Researcher: The target is ribosome-recycling factor from Staphylococcus haemolyticus: MSDIIQDTKARMSKSIDNLSRELANISAGRANSNLLSGVTVDYYGAPTPVQQLASINVPEARLLVISPYDKSSVADIEKAIYAANLGVNPTSDGEVIRITVPALTEERRKELVKNVKKIGEDAKVSIRNIRRDINDQLKKDEKNGDITEDDLRSQTEDVQKATDNSIKEIDQLVEDKEKDIMSV

The starting design is an 81-residue minibinder: PSLEEVIHIVEHEEEGMEEALDQFLPQAARLGDEADAAGDFDTAAFLLELGEAINKAARRATPENLAELLRYLRELRRRQQ

A model of the two together, with the target as the first chain:
């Protein structure tokens, strides 16, 4: 019986993990080093992640500064960033590469908030579907004599508690993302 | 489910109310998207509030949550007439 509550929590956690991944894919218009995570540079004939060839700093909300360890790599790194088609144009002074991330327009910001809310709503429905599935199984188990009426009541309340906690977590994730979008 | 079916199920607290609300939620969201695209921001805001009322009632069907939900559902019916 504790297995069914553990299964409930695991299923709900998976839905929240999916929500987190979907929210992370929504760009908030901030500079961060993950912008370059897929960028490789041909370094002495080998594709090399830019993070291995340079320090990457975010001194301001919409500014990335890339400081190559080897000054001779500046042009190659700049070219690789440009070729990656990230919607930004790097500039360099021969020693560092600077990327300015464009600010979100008000129209774009509203669209992103709408998407964030939609994803959050879908996640809540997923949580409630899990609750319904488990509660139906618990009722069947009680009817079959596998658990007592007291067990059904107790475990139904445990499932509701897991549901409430999951929805609170979803609300927090959505709120945090909305604030992130609105603060840019 | 149709708006009339949802109103009926909530008014009578019929079995399957929660599932009907979850099925209706994307329909309300689509109406909100259409209103927003048409520049009808008052209707779009109303439909967001309806969605919140649906979520509250689907999470816990207290008399307070059901009464609030019915008020929004009846207002939607009024707007579509």
């Amino acid at each position: 019986m504790s297995d069914i509550i553990q299964d409930t929590k695991a299923r709900m956690s998976k839905s929240i993990d999916n929500l987190s991944r979907e929210l992370a894919n929504i760009s908030a218009g901030r500079a961060n080093s993950n912008l370059l995570s897929g960028v490789t540079v041909d370094y002495y004939g080998a594709p090399t992640p830019v993070q291995q060839l340079a320090s990457i700093n975010v001194p301001e909300a919409r500014l990335l500064v890339i400081s190559p360890y080897d000054k001779s790599s500046v042009a190659d790194i700049e070219k690789a960033i440009y070729a990656a088609n990230l919607g930004v144009n790097p500039t360099s002074d021969g020693e560092v590469i600077r990327i300015t991330v464009p600010a979100l327009t008000e129209e774009r910001r509203k669209e992103l908030v709408k998407n964030v809310k939609k994803i959050g709503e879908d996640a809540k429905v997923s949580i409630r579907n899990i609750r319904r599935d488990i509660n139906d199984q618990l009722k069947k188990d009680e009817k079959n004599g596998d658990i007592t009426e007291d067990d059904l009541r107790s475990q139904t309340e445990d499932v509701q508690k897991a549901t409430d906690n999951s929805i609170k977590e979803i609300d927090q994730l959505v709120e945090d993302k909305e604030k992130d979008i609105m603060s840019v | 489910p149709s708006l009339e079916e949802v109103i009926h199920i909530v008014e009578h607290e019929e079995e399957g109310m929660e599932e009907a609300l979850d099925q209706f939620l994307p329909q309300a969201a689509r109406l909100g998207d259409e209103a927003d695209a048409a520049g009808d921001f008052d209707t779009a805001a109303f439909l967001l509030e309806l969605g919140e009322a649906i979520n509250k009632a689907a999470r816990r069907a207290t008399p307070e949550n059901l009464a609030e939900l019915l008020r929004y559902l009846r207002e939607l019916r009024r707007r579509q007439q």

How does it sit?

Modeller: Every structure and binding effect here is computed, not measured. Binder helices 2 and 3 lie against a helical target surface rich in arginine and lysine. Residues numbered above 100 are always the target's.

On helix 2, E18 forms salt bridges with R131 and R132, while D22 bridges R128 and R132 and rests against V125. On helix 3, N55 hydrogen-bonds to E121 and R128, and A58 lies against R128 with a backbone hydrogen bond to R131. R59 and the loop residue R60 both pair with D164.

Researcher: What happens with D22F and D36W?

Modeller: Computed binding goes down sharply. Phenylalanine cannot keep D22's salt bridges, whereas D36 only grazes K114, so D22F is the likelier cause. The mutant has no reliable placement from which to read new contacts.

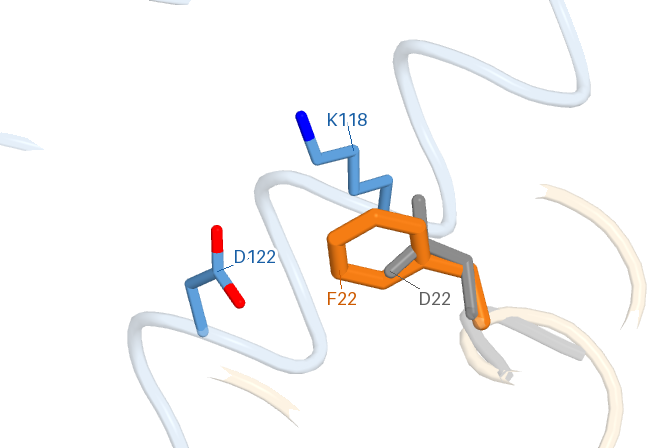
D22F near target K118 and D122, with the old binder overlaid on the new pose, the old side chain gray, the new one orange and target residues blue. The close-ups each come from a single predicted structure, whose polar contacts are dashed; the discussion ignores those that don't recur across predictions.

Researcher: And E19Y with A58D?

Modeller: The pair is predicted to be very harmful, leaving the binding mode uncertain. E19 only brushes R132, but A58 sits directly against R128. Aspartate may not fit there despite its complementary charge.

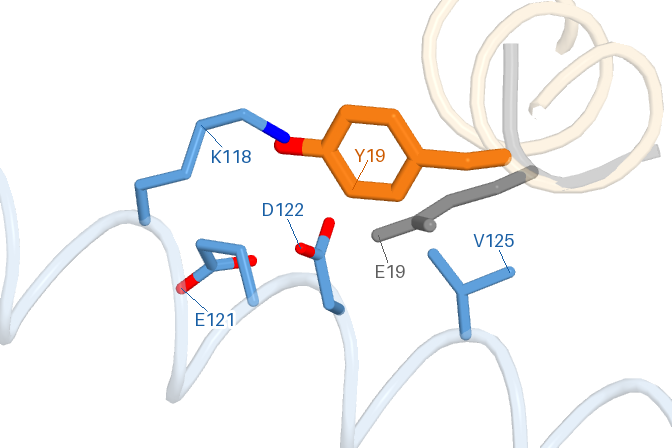
E19Y near target K118, E121, D122 and V125, with the old binder overlaid on the new pose.

Researcher: What about D22F with G51Q?

Modeller: This is expected to reduce affinity greatly, and no dependable complex emerges. G51 has no lasting target contact to lose, so suspicion again falls on removing the carboxylate between R128 and R132.

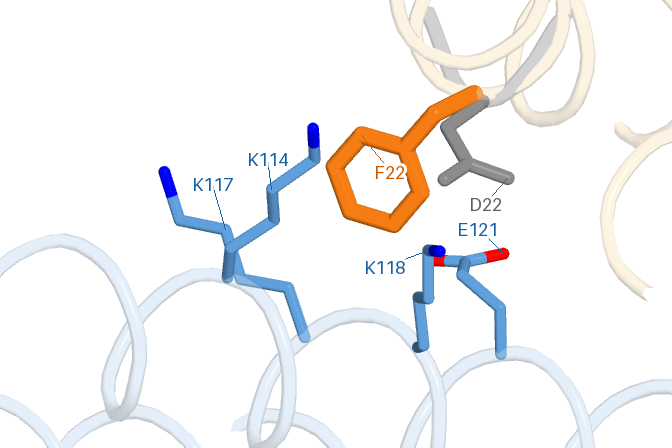
D22F near target K114, K117, K118 and E121, with the old binder overlaid on the new pose.

Researcher: How do A20K and R59D fare?

Modeller: They are predicted to strengthen binding, and this mutant becomes the parent sequence for further swaps. Position 20 has no consistent target contact before or after. D59 gives up arginine's salt bridge to D164 and its packing on D164 and I167, keeps the backbone hydrogen bond to R131 and adds one to Q160. Removing a positive charge near the target's arginines may help, though neither swap is tested alone.

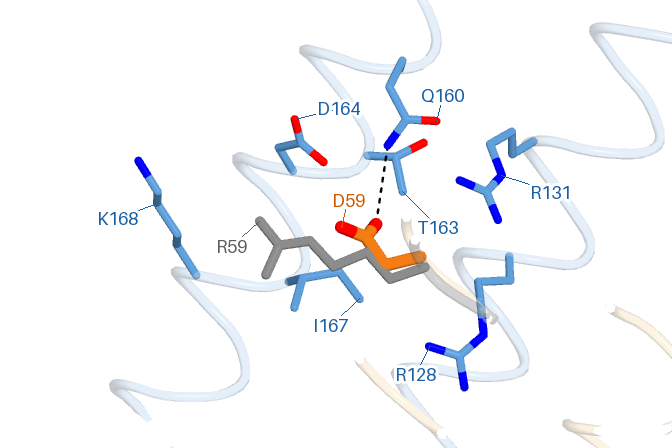
R59D among target R128, R131, Q160, D164 and I167.

Researcher: What do L25Y and N55Y do?

Modeller: They are predicted to weaken binding severely, with no clear docking. L25 rests on E121, and N55 hydrogen-bonds to E121 and R128. Two aromatic rings may overcrowd that spot.

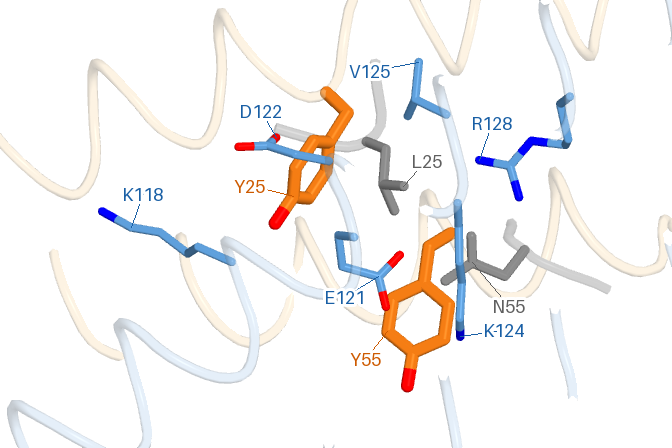
N55Y and L25Y near target E121, K124, V125 and R128.

Researcher: And N55Q with D59Y?

Modeller: These are predicted to be harmless but bring no gain, so the parent sequence stays. Q55 keeps the hydrogen bonds to E121 and R128. Y59 keeps the backbone bond to R131, hydrogen-bonds to D164 and leans on I167, suggesting that position 59 need not be acidic. Elsewhere, D33 replaces D36 as K114's partner, E19 settles against R132, and R60 loses E157 and Q160.

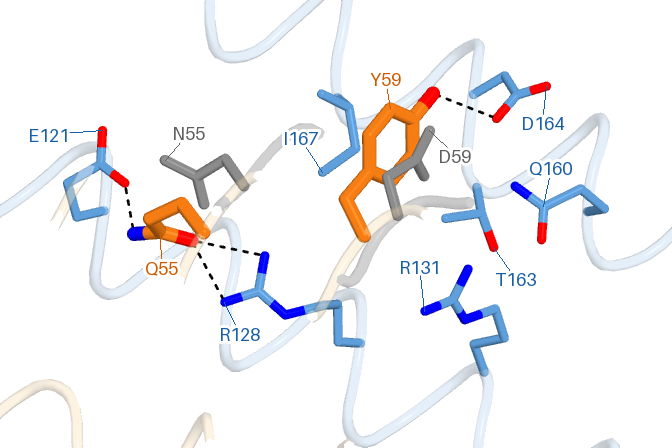
D59Y and N55Q among target E121, R128, R131, D164 and I167.

Researcher: What about E18W with A58E?

Modeller: Computed binding drops steeply, and the new contacts are uncertain. Tryptophan cannot reproduce E18's salt bridges to R131 and R132, while glutamate puts a long side chain where alanine meets R128. Either could be responsible.

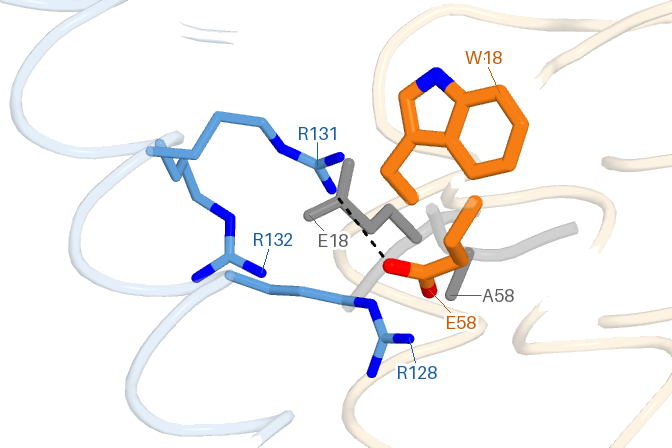
A58E and E18W near target R128, R131 and R132.

Researcher: How does D22F with D59R fare?

Modeller: It is predicted to be very harmful, with no trustworthy placement. The mutant removes D22's salt bridges and restores arginine at 59, plausibly spoiling the charge match with the target's arginine cluster.

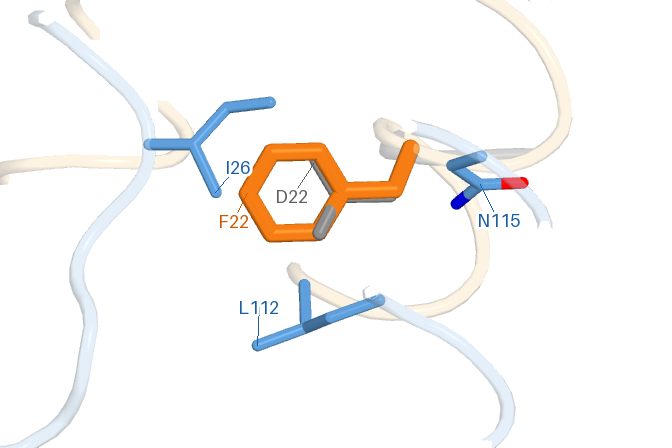
D22F near target I26, L112 and N115, with the old binder overlaid on the new pose.

Researcher: What does A29R do?

Modeller: This swap is expected to enhance affinity, and it joins the parent sequence. Alanine makes no lasting contact, but arginine reaches across to lie against K118 and form a salt bridge with E121. Those gains apparently outweigh the repulsion from K118's positive charge.

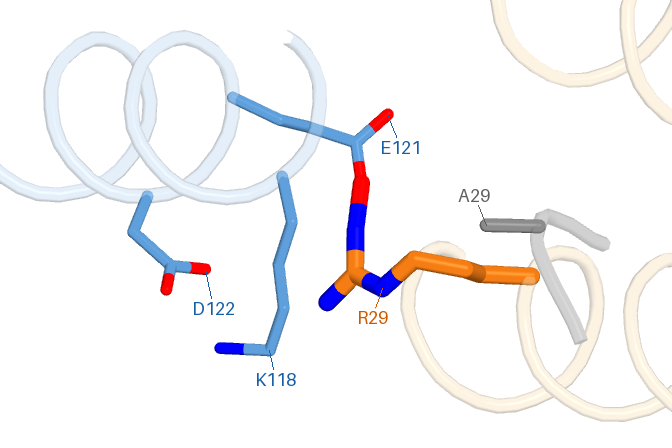
A29R beside target K118, E121 and D122.

Researcher: And E18Q with D22I?

Modeller: Together they are predicted to weaken binding greatly, leaving no well-defined pose. Both carboxylates facing R128, R131 and R132 disappear. Glutamine is polar and isoleucine might suit V125, but neither can form a salt bridge.

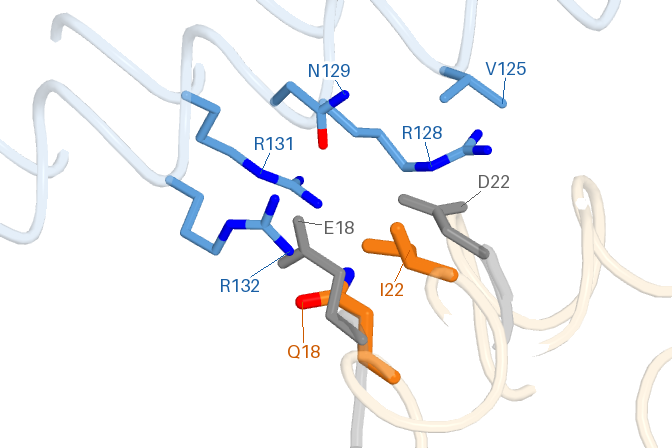
D22I and E18Q near target V125, R128, R131 and R132.

Researcher: What about R29H?

Modeller: Computed binding goes down. Histidine still lies against K118, but hydrogen bonds to E121 and D122 replace the E121 salt bridge, probably a poor trade. D59 also loses its contacts with R131, Q160 and I167, and new contacts from E18, D33 and L48 apparently do not compensate.

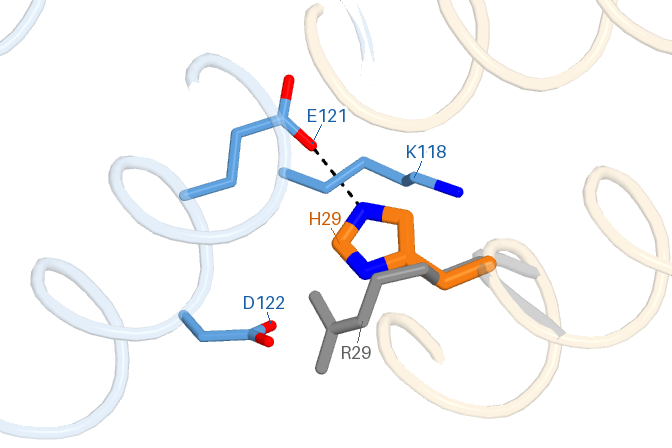
R29H beside target K118, E121 and D122, with the old binder overlaid on the new pose.

Researcher: How do E19W and A58Q fare?

Modeller: They are expected to reduce affinity drastically, and the binder's position becomes uncertain. E19 has little contact with R132 to lose, so crowding where A58 meets R128 is a reasonable guess, though the tryptophan could contribute.

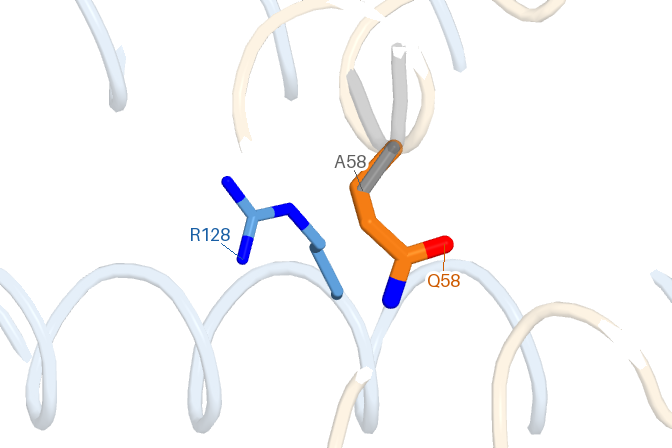
A58Q beside target R128.

Researcher: What happens with E18D and N55Y?

Modeller: This mutant is predicted to be very harmful, with no credible docking. Aspartate keeps E18's charge but may fall short of R131 and R132. Tyrosine may be too bulky for N55's place by E121 and R128.

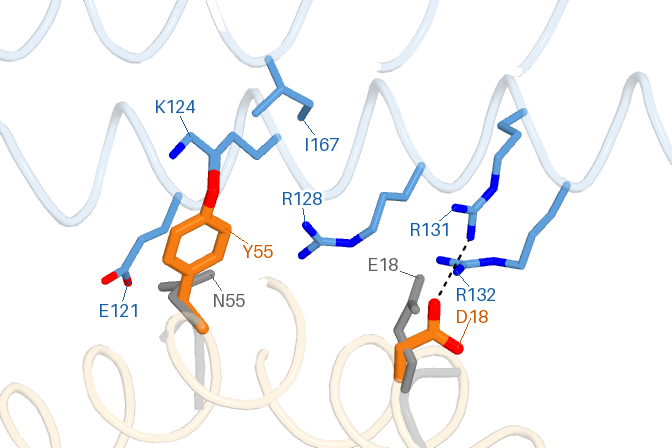
N55Y and E18D near target E121, R128, R131 and R132, with the old binder overlaid on the new pose.

Researcher: And E49Q with A61P?

Modeller: Computed binding is about unchanged, and neither swap is kept. Neither position steadily touches the target before or after. R60 loses a salt bridge to E157, at little apparent cost.

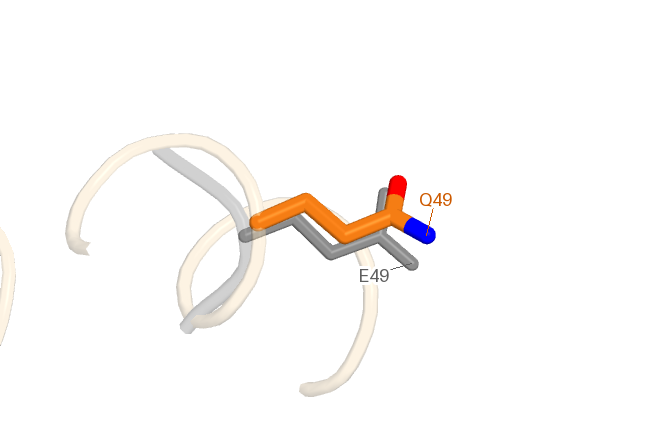
E49Q, with no target residue close enough to be drawn.

Researcher: What does R29Q do?

Modeller: It is predicted to weaken binding. Like histidine, glutamine rests on K118 and hydrogen-bonds to E121 and D122 without a salt bridge. E18, D33 and L48 again gain contacts, while D59 loses Q160 and R60 loses E157. Both mutants suggest that position 29 benefits from a full positive charge.

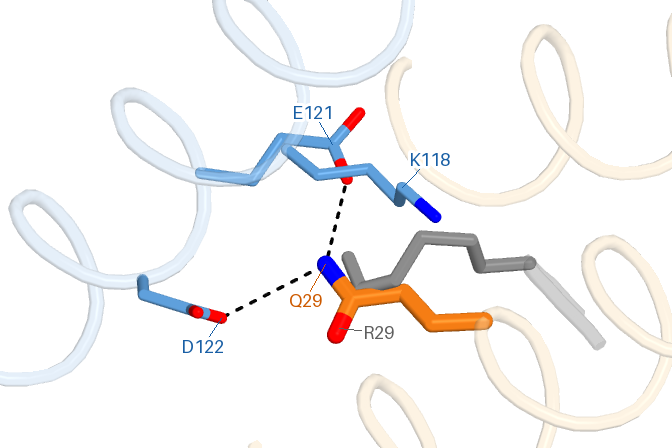
R29Q beside target K118, E121 and D122.

Researcher: What about L48F with G51R?

Modeller: The pair is predicted to be helpful, and both enter the parent sequence. Leucine only skims K117, whereas phenylalanine packs against it. R51 adds a salt bridge to E121 where glycine has no steady contact. Either or both could explain the gain.

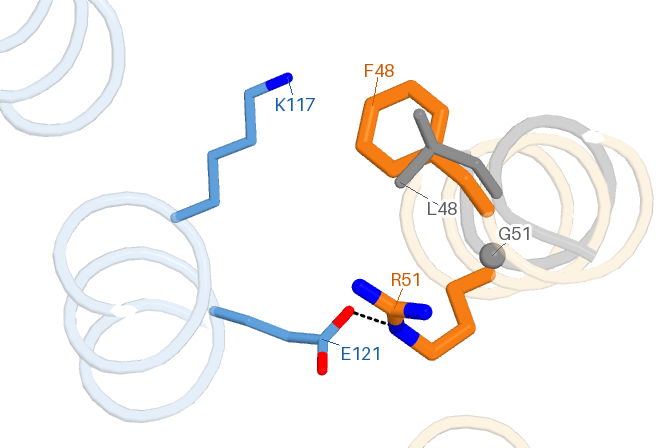
L48F and G51R beside target K117 and E121.

Researcher: And D22Y with D59R?

Modeller: Computed binding falls a long way, with no reliable pose. In this parent sequence, both D22 and D59 form salt bridges with R128, and D22 also holds R132. The mutant removes both acids and adds a positive charge that R128 may repel.

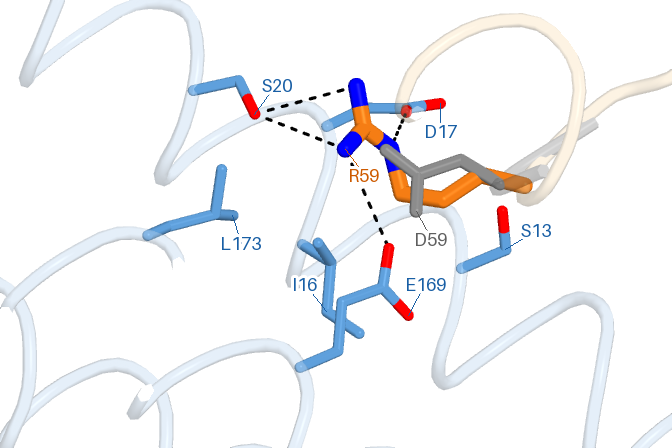
D59R near target S13, I16, D17, S20, E169 and L173, with the old binder overlaid on the new pose.

Researcher: Which design is best overall?

Modeller: The one carrying A20K, A29R, L48F, G51R and R59D: PSLEEVIHIVEHEEEGMEEKLDQFLPQARRLGDEADAAGDFDTAAFLFELREAINKAADRATPENLAELLRYLRELRRRQQ

It is predicted to bind far better than the start, with a confidently modelled interface.

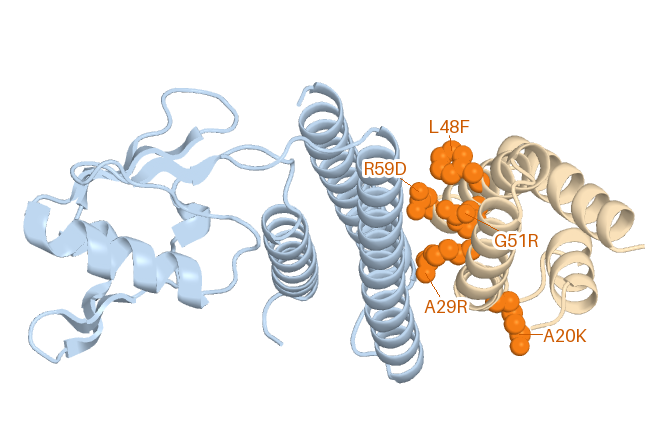
The whole final complex, with the target pale blue, the binder pale orange and side chains that differ from the start as orange spheres.

Researcher: What does this target want from a binder?

Modeller: The predictions favor matching charge patch by patch. Acidic E18 and D22 meet the cluster of R128, R131 and R132. Arginines at 29 and 51 meet E121, with R29 also reaching D122 in the best design. Between these patches, they favor a small alanine at 58 and an amide at 55. F48 supplies packing against K117, and position 59 accepts aspartate or, alongside Q55, tyrosine.

They disfavor removing the acids at 18 and 22, shortening E18, enlarging A58, placing tyrosine at 25 or 55, restoring arginine at 59, and replacing R29 with histidine or glutamine. Only position 29 is tested alone, so the other preferences are inferred from paired swaps.